The target is a DUF6624 domain-containing protein from Stenotrophomonas: MNEVLRVDAQNTQRLDAIMKSMGWPRISAVGRKAADAAALLALHADRNPQFQRRALELMQPLVEIKEVNPEQFAYLWDRTHVPQRFGTQGGCHGTSWVPDEVEDPAQVESRRAAMGMRPLSDYVAIASEMLCRARQ

The starting binder is a nanobody, numbered sequentially rather than by antibody convention: QVQLVESGGGLVQVGGSLRLSCVVSGSVSSDTLMGWYRQAPGKRREMVADISFDGITDYAGSVKGRFTISRDNAKKTSYLQMNNVKPEDTGVYYCRLLGVSSYWGQGTQVTVSS

Here is the predicted structure of the unmutated complex.
Amino acid sequence: MNEVLRVDAQNTQRLDAIMKSMGWPRISAVGRKAADAAALLALHADRNPQFQRRALELMQPLVEIKEVNPEQFAYLWDRTHVPQRFGTQGGCHGTSWVPDEVEDPAQVESRRAAMGMRPLSDYVAIASEMLCRARQ
Amino acid sequence: QVQLVESGGGLVQVGGSLRLSCVVSGSVSSDTLMGWYRQAPGKRREMVADISFDGITDYAGSVKGRFTISRDNAKKTSYLQMNNVKPEDTGVYYCRLLGVSSYWGQGTQVTVSS
């Protein structure tokens, strides 16, 4: 199972085969580091959106039983849905990081809190400084 | 700074054709997805088509067979060829660049008239 940690983004097909034979790599089966690495591979698989949606379907029932990192689930949801729900996708507009449109934005902070995520307002400040103001 | 500028929108008769263009200023890496979305009044923005850097495409069922997405990586441009347009194709069309970051154009209006 540590082989999932070594799979790079170009090997989404290997992770797909693991998913078909074993389901999603659960935290209890592979450890947090391996499960997070699998989620990161799925998150970066933009060339294969069907794979991303399948990964999301397998992860969704595991969130409530704490077998996937809920923050990783939230990121993958936002990668595959428009509008996003958790405010994880966006980009630099000048020196400010601006999230893409968020569904029901008055509720975004409660949705993030339910997933154990820092407030979106805090993330915007951090991302603006680190991604949009640094190292031009 | 990454900016996306759509062009080519306007009025088109039912059954007609229109070609939209989206030019990206700034860097475009080889792991980006370019896409077209549309929004009719009172409706949610929906995916129309997307295309990977390597040319792999996907389409919404409602436009499959009528619309074609393409990209010219040297010009940092995506195109949406809209053929056999229908009244339900009316809306604001937005281009998107999705990679490490997500960027949107400001949109171009397409109006299909009978």

The site spans helices, strands and loops. The binder's CDR3 lies along the target strand at Gly90 to Cys92, touches target Arg79 in a helix and forms a salt bridge with target Asp100. CDR2 meets target Arg47, while the framework contacts target Val82, Asp100 and Glu103, all in loops.

All structures and outcomes here are computed predictions, untested by experiment. Each design mutates the running best, initially the starting binder, and mutated positions always belong to the binder.

What does p.Arg96Ser do, given that Arg96 in CDR3 forms the salt bridge with target Asp100? Predicted affinity falls sharply, and the binder cannot be placed reliably. Short, neutral serine probably cannot replace the charge pair.

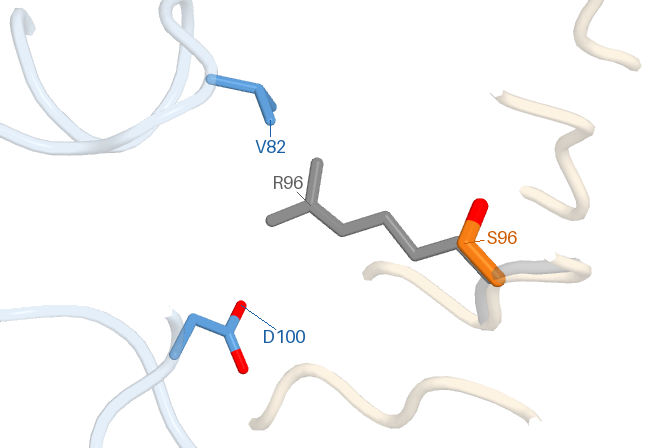
Binder p.Arg96Ser is laid onto the earlier pose, with the old side chain gray, the new one orange, and target Val82 and Asp100 blue. Dashes in these pictures mark polar contacts in a single prediction; the discussion ignores those that don't recur across predictions.

In CDR3, Val100 grazes target Arg79 and Ser101 grazes target Gly90 and Gly91; how do p.Val100Ile and p.Ser101Leu fare? The pair is predicted to improve binding and becomes the running best. Ile100 rests against target Leu131, Leu101 contacts target Gly91, Cys92 and Leu131, and binder Ser102 gains a backbone hydrogen bond with target Gly91. Burying more nonpolar surface likely helps, though neither mutation can be credited alone.

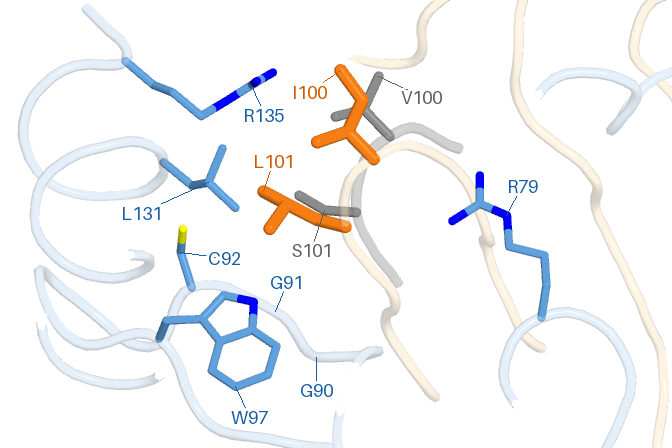
Binder p.Val100Ile and p.Ser101Leu appear with target Arg79, Gly91, Cys92 and Leu131.

Asp31 in CDR1 brushes target Asp46 and Arg47, while Tyr103 in CDR3 lies on target Gly91 and hydrogen-bonds to the target Cys92 backbone. What follows from p.Asp31Glu with p.Tyr103Ile? Predicted affinity is much lower, with no dependable pose. Losing tyrosine's ring and hydroxyl may loosen the strand contact, but Glu31 could contribute.

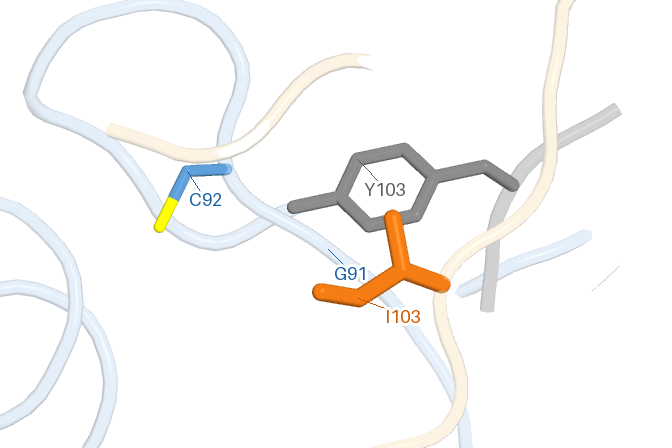
Binder p.Tyr103Ile is shown with target Gly91 and Cys92.

What about p.Asp31Asn at that lightly touching position, plus p.Leu98Gln, where the CDR3 leucine leans on target Arg79? The combination is predicted to impair binding. Asn31 still only brushes target Asp46 and Arg47, and Gln98 hydrogen-bonds to the target Arg79 backbone. That bond may not repay the lost packing.

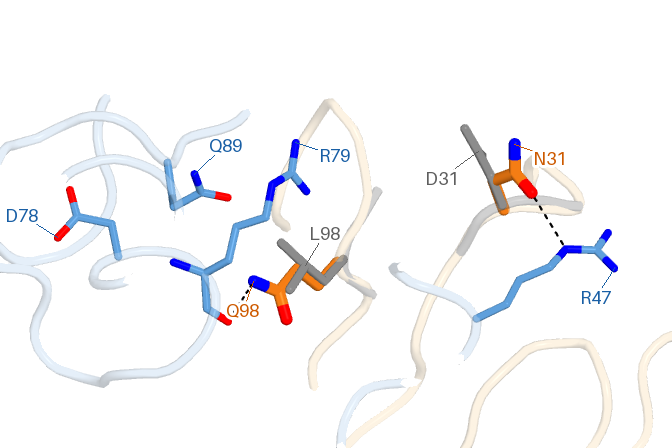
Binder p.Leu98Gln and p.Asp31Asn appear with target Arg47 and Arg79.

Asp54 in CDR2 forms a salt bridge with target Arg47. Ser102 sits against target Gly90, pairs backbones with target Gly90 and Gly91, and hydrogen-bonds to target Asp100. How do p.Asp54Tyr and p.Ser102Phe fare? They are predicted to be strongly deleterious, leaving the binder's placement uncertain. The rings remove a charge and a small hydrogen-bonding side chain, and either loss could matter.

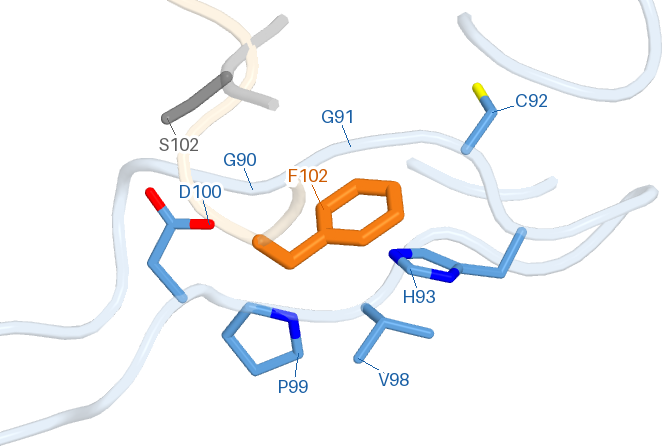
Binder p.Ser102Phe is laid onto the earlier pose beside target Gly90, Gly91 and Asp100.

What does p.Asp31Tyr do alone, where aspartate only skims target Asp46 and Arg47? Predicted affinity drops steeply, and no reliable complex emerges. Those faint contacts do not explain so large an effect.

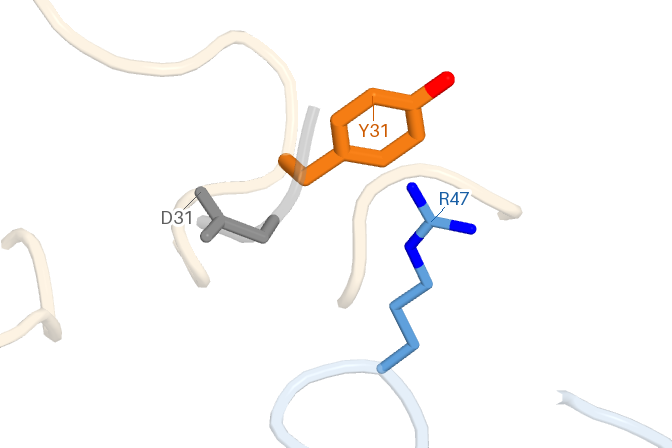
Binder p.Asp31Tyr is overlaid on the earlier pose near target Arg47.

Ser52 in CDR2 rests on target Arg47 and hydrogen-bonds to its backbone. What if p.Ser52Thr accompanies p.Ser102Asp, which replaces the serine bonded to the target's strand and Asp100? This is expected to hurt binding badly, and the pose is unresolved. Asp102 might repel target Asp100, while threonine's extra methyl might crowd target Arg47.

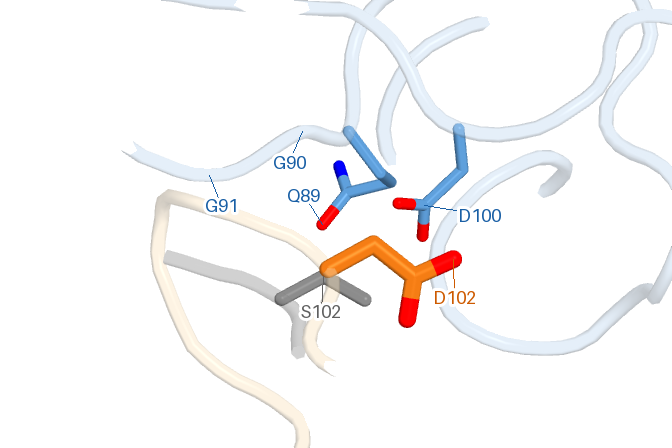
Binder p.Ser102Asp is overlaid on the earlier pose with target Gly90, Gly91 and Asp100.

How does p.Asp58Thr affect CDR2, where Asp58 contacts target Gln50 and forms a salt bridge with target Arg53? It is predicted to be roughly neutral and is not kept. Thr58 merely grazes target Pro49, Gln50 and Arg53, suggesting that the bridge brings little net benefit.

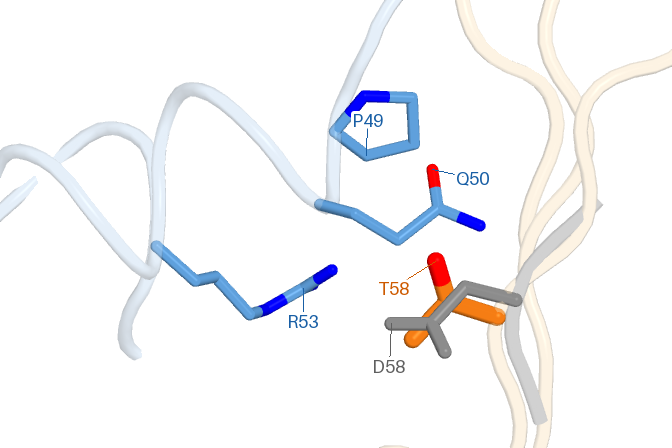
Binder p.Asp58Thr appears with target Pro49, Gln50 and Arg53.

In CDR2, Asp54 pairs with target Arg47 and Ile56 lightly touches it; what comes of p.Asp54Gly with p.Ile56Val? Predicted affinity falls. Gly54 makes no lasting contact and Val56 keeps the light touch, so the missing salt bridge is the likelier cause.

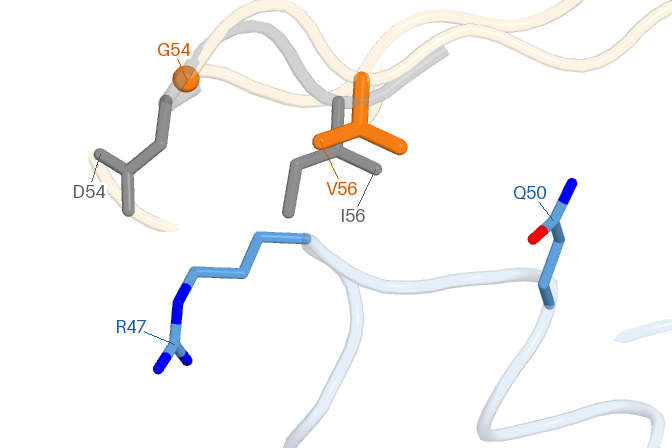
Binder p.Asp54Gly and p.Ile56Val are shown with target Arg47 and Gln50.

What does p.Leu101Ile do to the fit against target Gly91, Cys92 and Leu131? It is predicted to impair binding severely, with no trustworthy pose. Isoleucine matches leucine in size but branches nearer the backbone, so shape probably matters here as well as hydrophobicity.

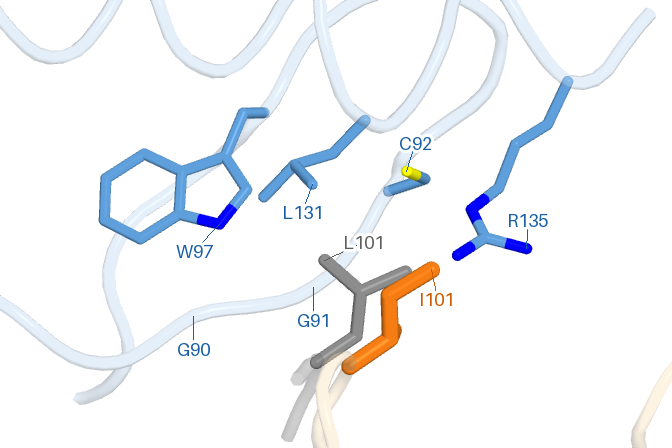
Binder p.Leu101Ile appears with target Gly91, Cys92, Trp97 and Leu131.

Leu33 in CDR1 lies against target Pro49, and Asp54 pairs with target Arg47. How do p.Leu33Asp and p.Asp54Tyr fare together? Predicted affinity is far lower, and the binder finds no clear position. Placing a charge against proline, losing the salt bridge, or both could be responsible.

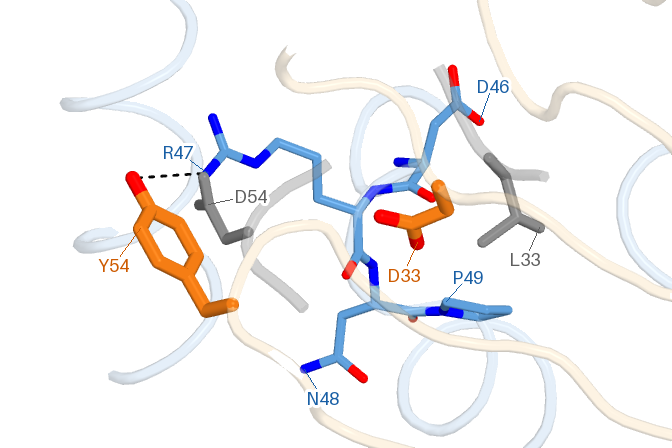
Binder p.Leu33Asp and p.Asp54Tyr are drawn with target Arg47 and Pro49.

The backbones of Thr57 in CDR2 and Gly99 in CDR3 hydrogen-bond to target Gln50 and Arg79, respectively. What follows from p.Thr57Ile with p.Gly99Asp? The design is predicted to be highly deleterious. Asp99 keeps its bond, but Ile57 only skims target Gln50. Binder Asp31 gains a salt bridge with target Arg47 and binder Arg44 meets target Pro83, yet binder Ser102 loses its bond to target Gly91, and binder Tyr103 its hold on target Gly91 and Cys92. Replacing flexible glycine may distort CDR3, though its effect is not isolated.

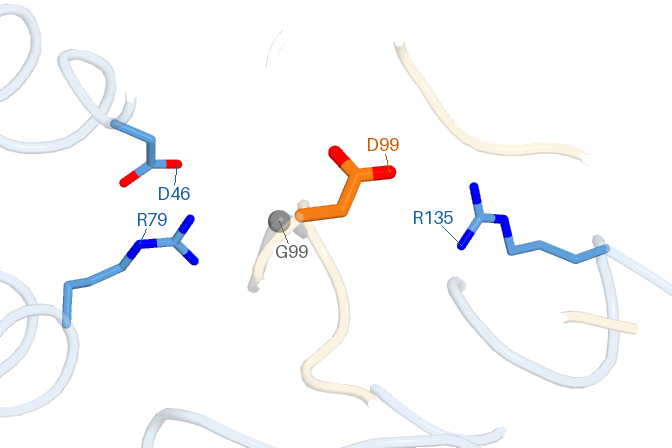
Binder p.Gly99Asp appears with target Asp46, Arg79 and Arg135.

With Arg96 paired to target Asp100 and Ile100 resting on target Leu131, what do p.Arg96Ile and p.Ile100Leu do? Predicted affinity plunges, and no convincing pose remains. As with serine at position 96, the lost charge is a likely cause, although Leu100 may add to it.

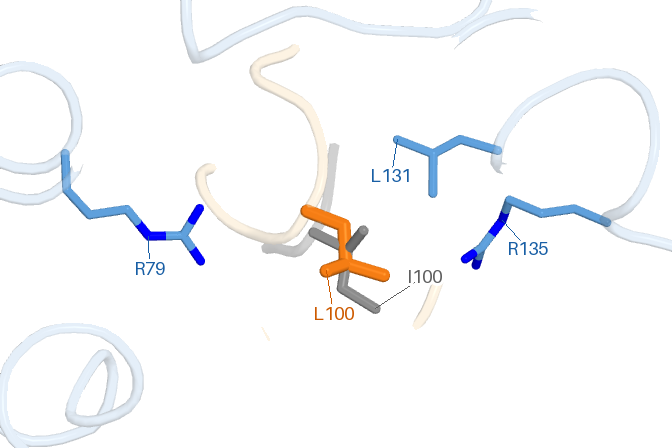
Binder p.Ile100Leu is laid onto the earlier pose near target Arg79, Leu131 and Arg135.

What happens when p.Asp58His replaces the aspartate that meets target Gln50 and Arg53? Predicted affinity rises, and this design becomes the running best. His58 settles against target Pro49, while both position 58 and binder Asp50 lose their salt bridges to target Arg53. Since threonine removes the charge without predicted benefit, the gain plausibly comes from histidine's ring lying against proline.

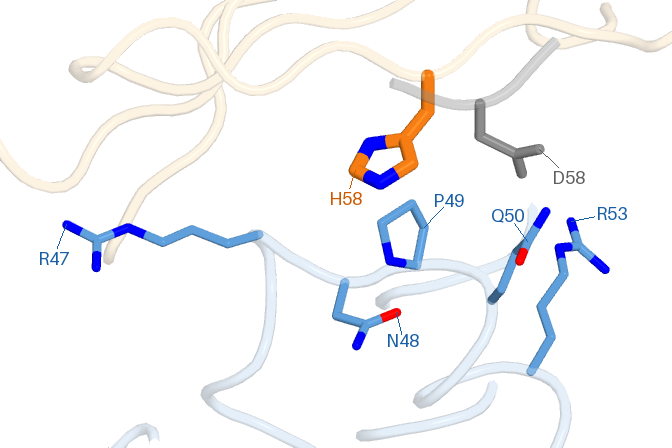
Binder p.Asp58His is shown with target Pro49, Gln50 and Arg53.

Phe53 in CDR2 has no stable target contact, and His58 lies on target Pro49. How do p.Phe53Tyr and p.His58Asp fare? They are expected to hurt binding. Tyr53 stays unengaged, Asp58 contacts target Gln50, and binder Asp58 and Asp50 regain their bridges to target Arg53. This fits the inference that the histidine contact is worth more than those bridges.

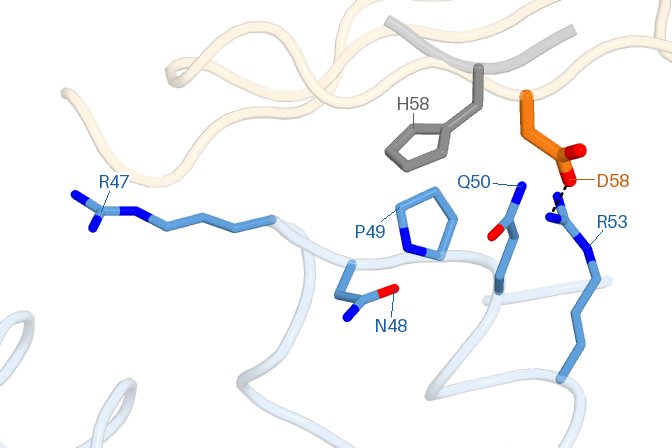
Binder p.His58Asp is drawn with target Pro49, Gln50 and Arg53.

Leu98 leans on target Arg79, and Leu101 on target Gly91, Cys92 and Leu131; what comes of p.Leu98Trp with p.Leu101Ser? They are predicted to impair binding greatly, leaving the pose in doubt. Serine probably gives up nonpolar packing, and tryptophan may fit poorly.

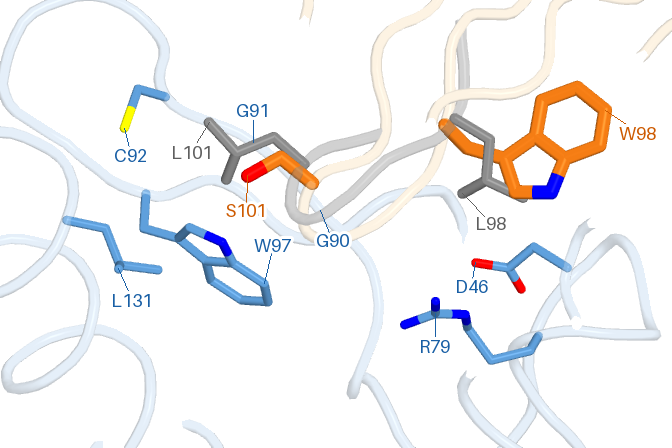
Binder p.Leu98Trp and p.Leu101Ser appear with target Arg79, Gly91, Cys92 and Leu131.

Asp31 now lacks any steady target contact, while Leu98 still rests on target Arg79. What do p.Asp31Tyr and p.Leu98Arg do together? Predicted affinity is higher, and both join the running best. Tyr31 just brushes target Asp46. Arg98 lies along target Arg79, hydrogen-bonds to its backbone and to target Gln52, and forms a salt bridge with target Asp46. Arginine's long stem seems to preserve packing while its charged tip adds polar partners, although it is not tested alone. The contacts leave unexplained why Tyr31 is tolerated here but not earlier.

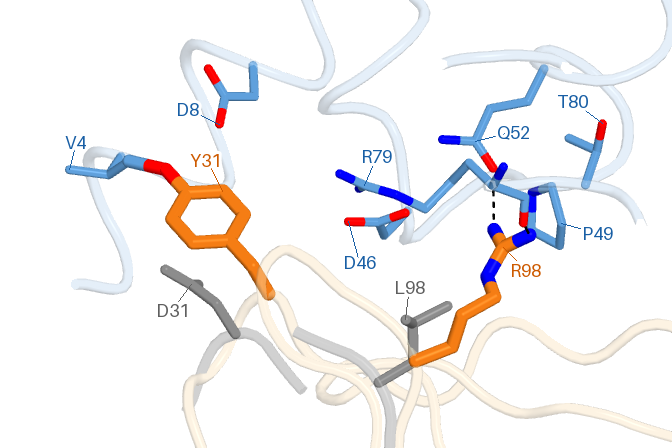
Binder p.Leu98Arg and p.Asp31Tyr are shown with target Asp46, Gln52 and Arg79.

The best design overall carries p.Asp31Tyr, p.Asp58His, p.Leu98Arg, p.Val100Ile and p.Ser101Leu, with a confidently modelled interface and far higher predicted affinity than the start: QVQLVESGGGLVQVGGSLRLSCVVSGSVSSYTLMGWYRQAPGKRREMVADISFDGITHYAGSVKGRFTISRDNAKKTSYLQMNNVKPEDTGVYYCRLRGILSYWGQGTQVTVSS

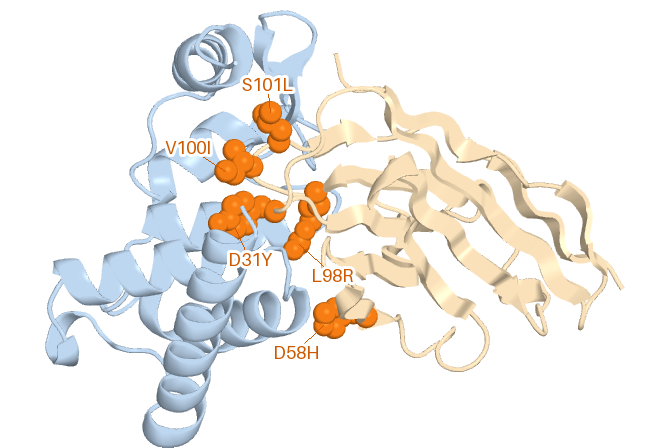
The final complex shows the target in pale blue and the binder in pale orange, with side chains that differ from the start as orange spheres.

The predictions favor a CDR3 that follows the target's Gly90 to Cys92 strand, with leucine at binder position 101, a small hydrogen-bonding serine at 102 and tyrosine at 103. They favor arginines at binder positions 96 and 98, facing target Asp100 and Asp46 respectively. In CDR2, they favor Ser52 and acidic Asp54 against target Arg47, and a histidine ring at 58 against target Pro49. Binder framework residues Tyr37, Arg45 and Trp104 cover target Val82, though they are never varied.

Single mutations argue most clearly against removing the charge of binder Arg96 or changing the branching of binder Leu101. Paired mutations caution, less directly, against bulky or acidic residues at binder position 102 and against losing binder Leu33, Asp54, Gly99 or Tyr103. Tyrosine at binder position 31 appears to depend on context. Salt bridges are not all equal in these predictions: the one to target Asp100 looks essential, while those to target Arg53 look dispensable.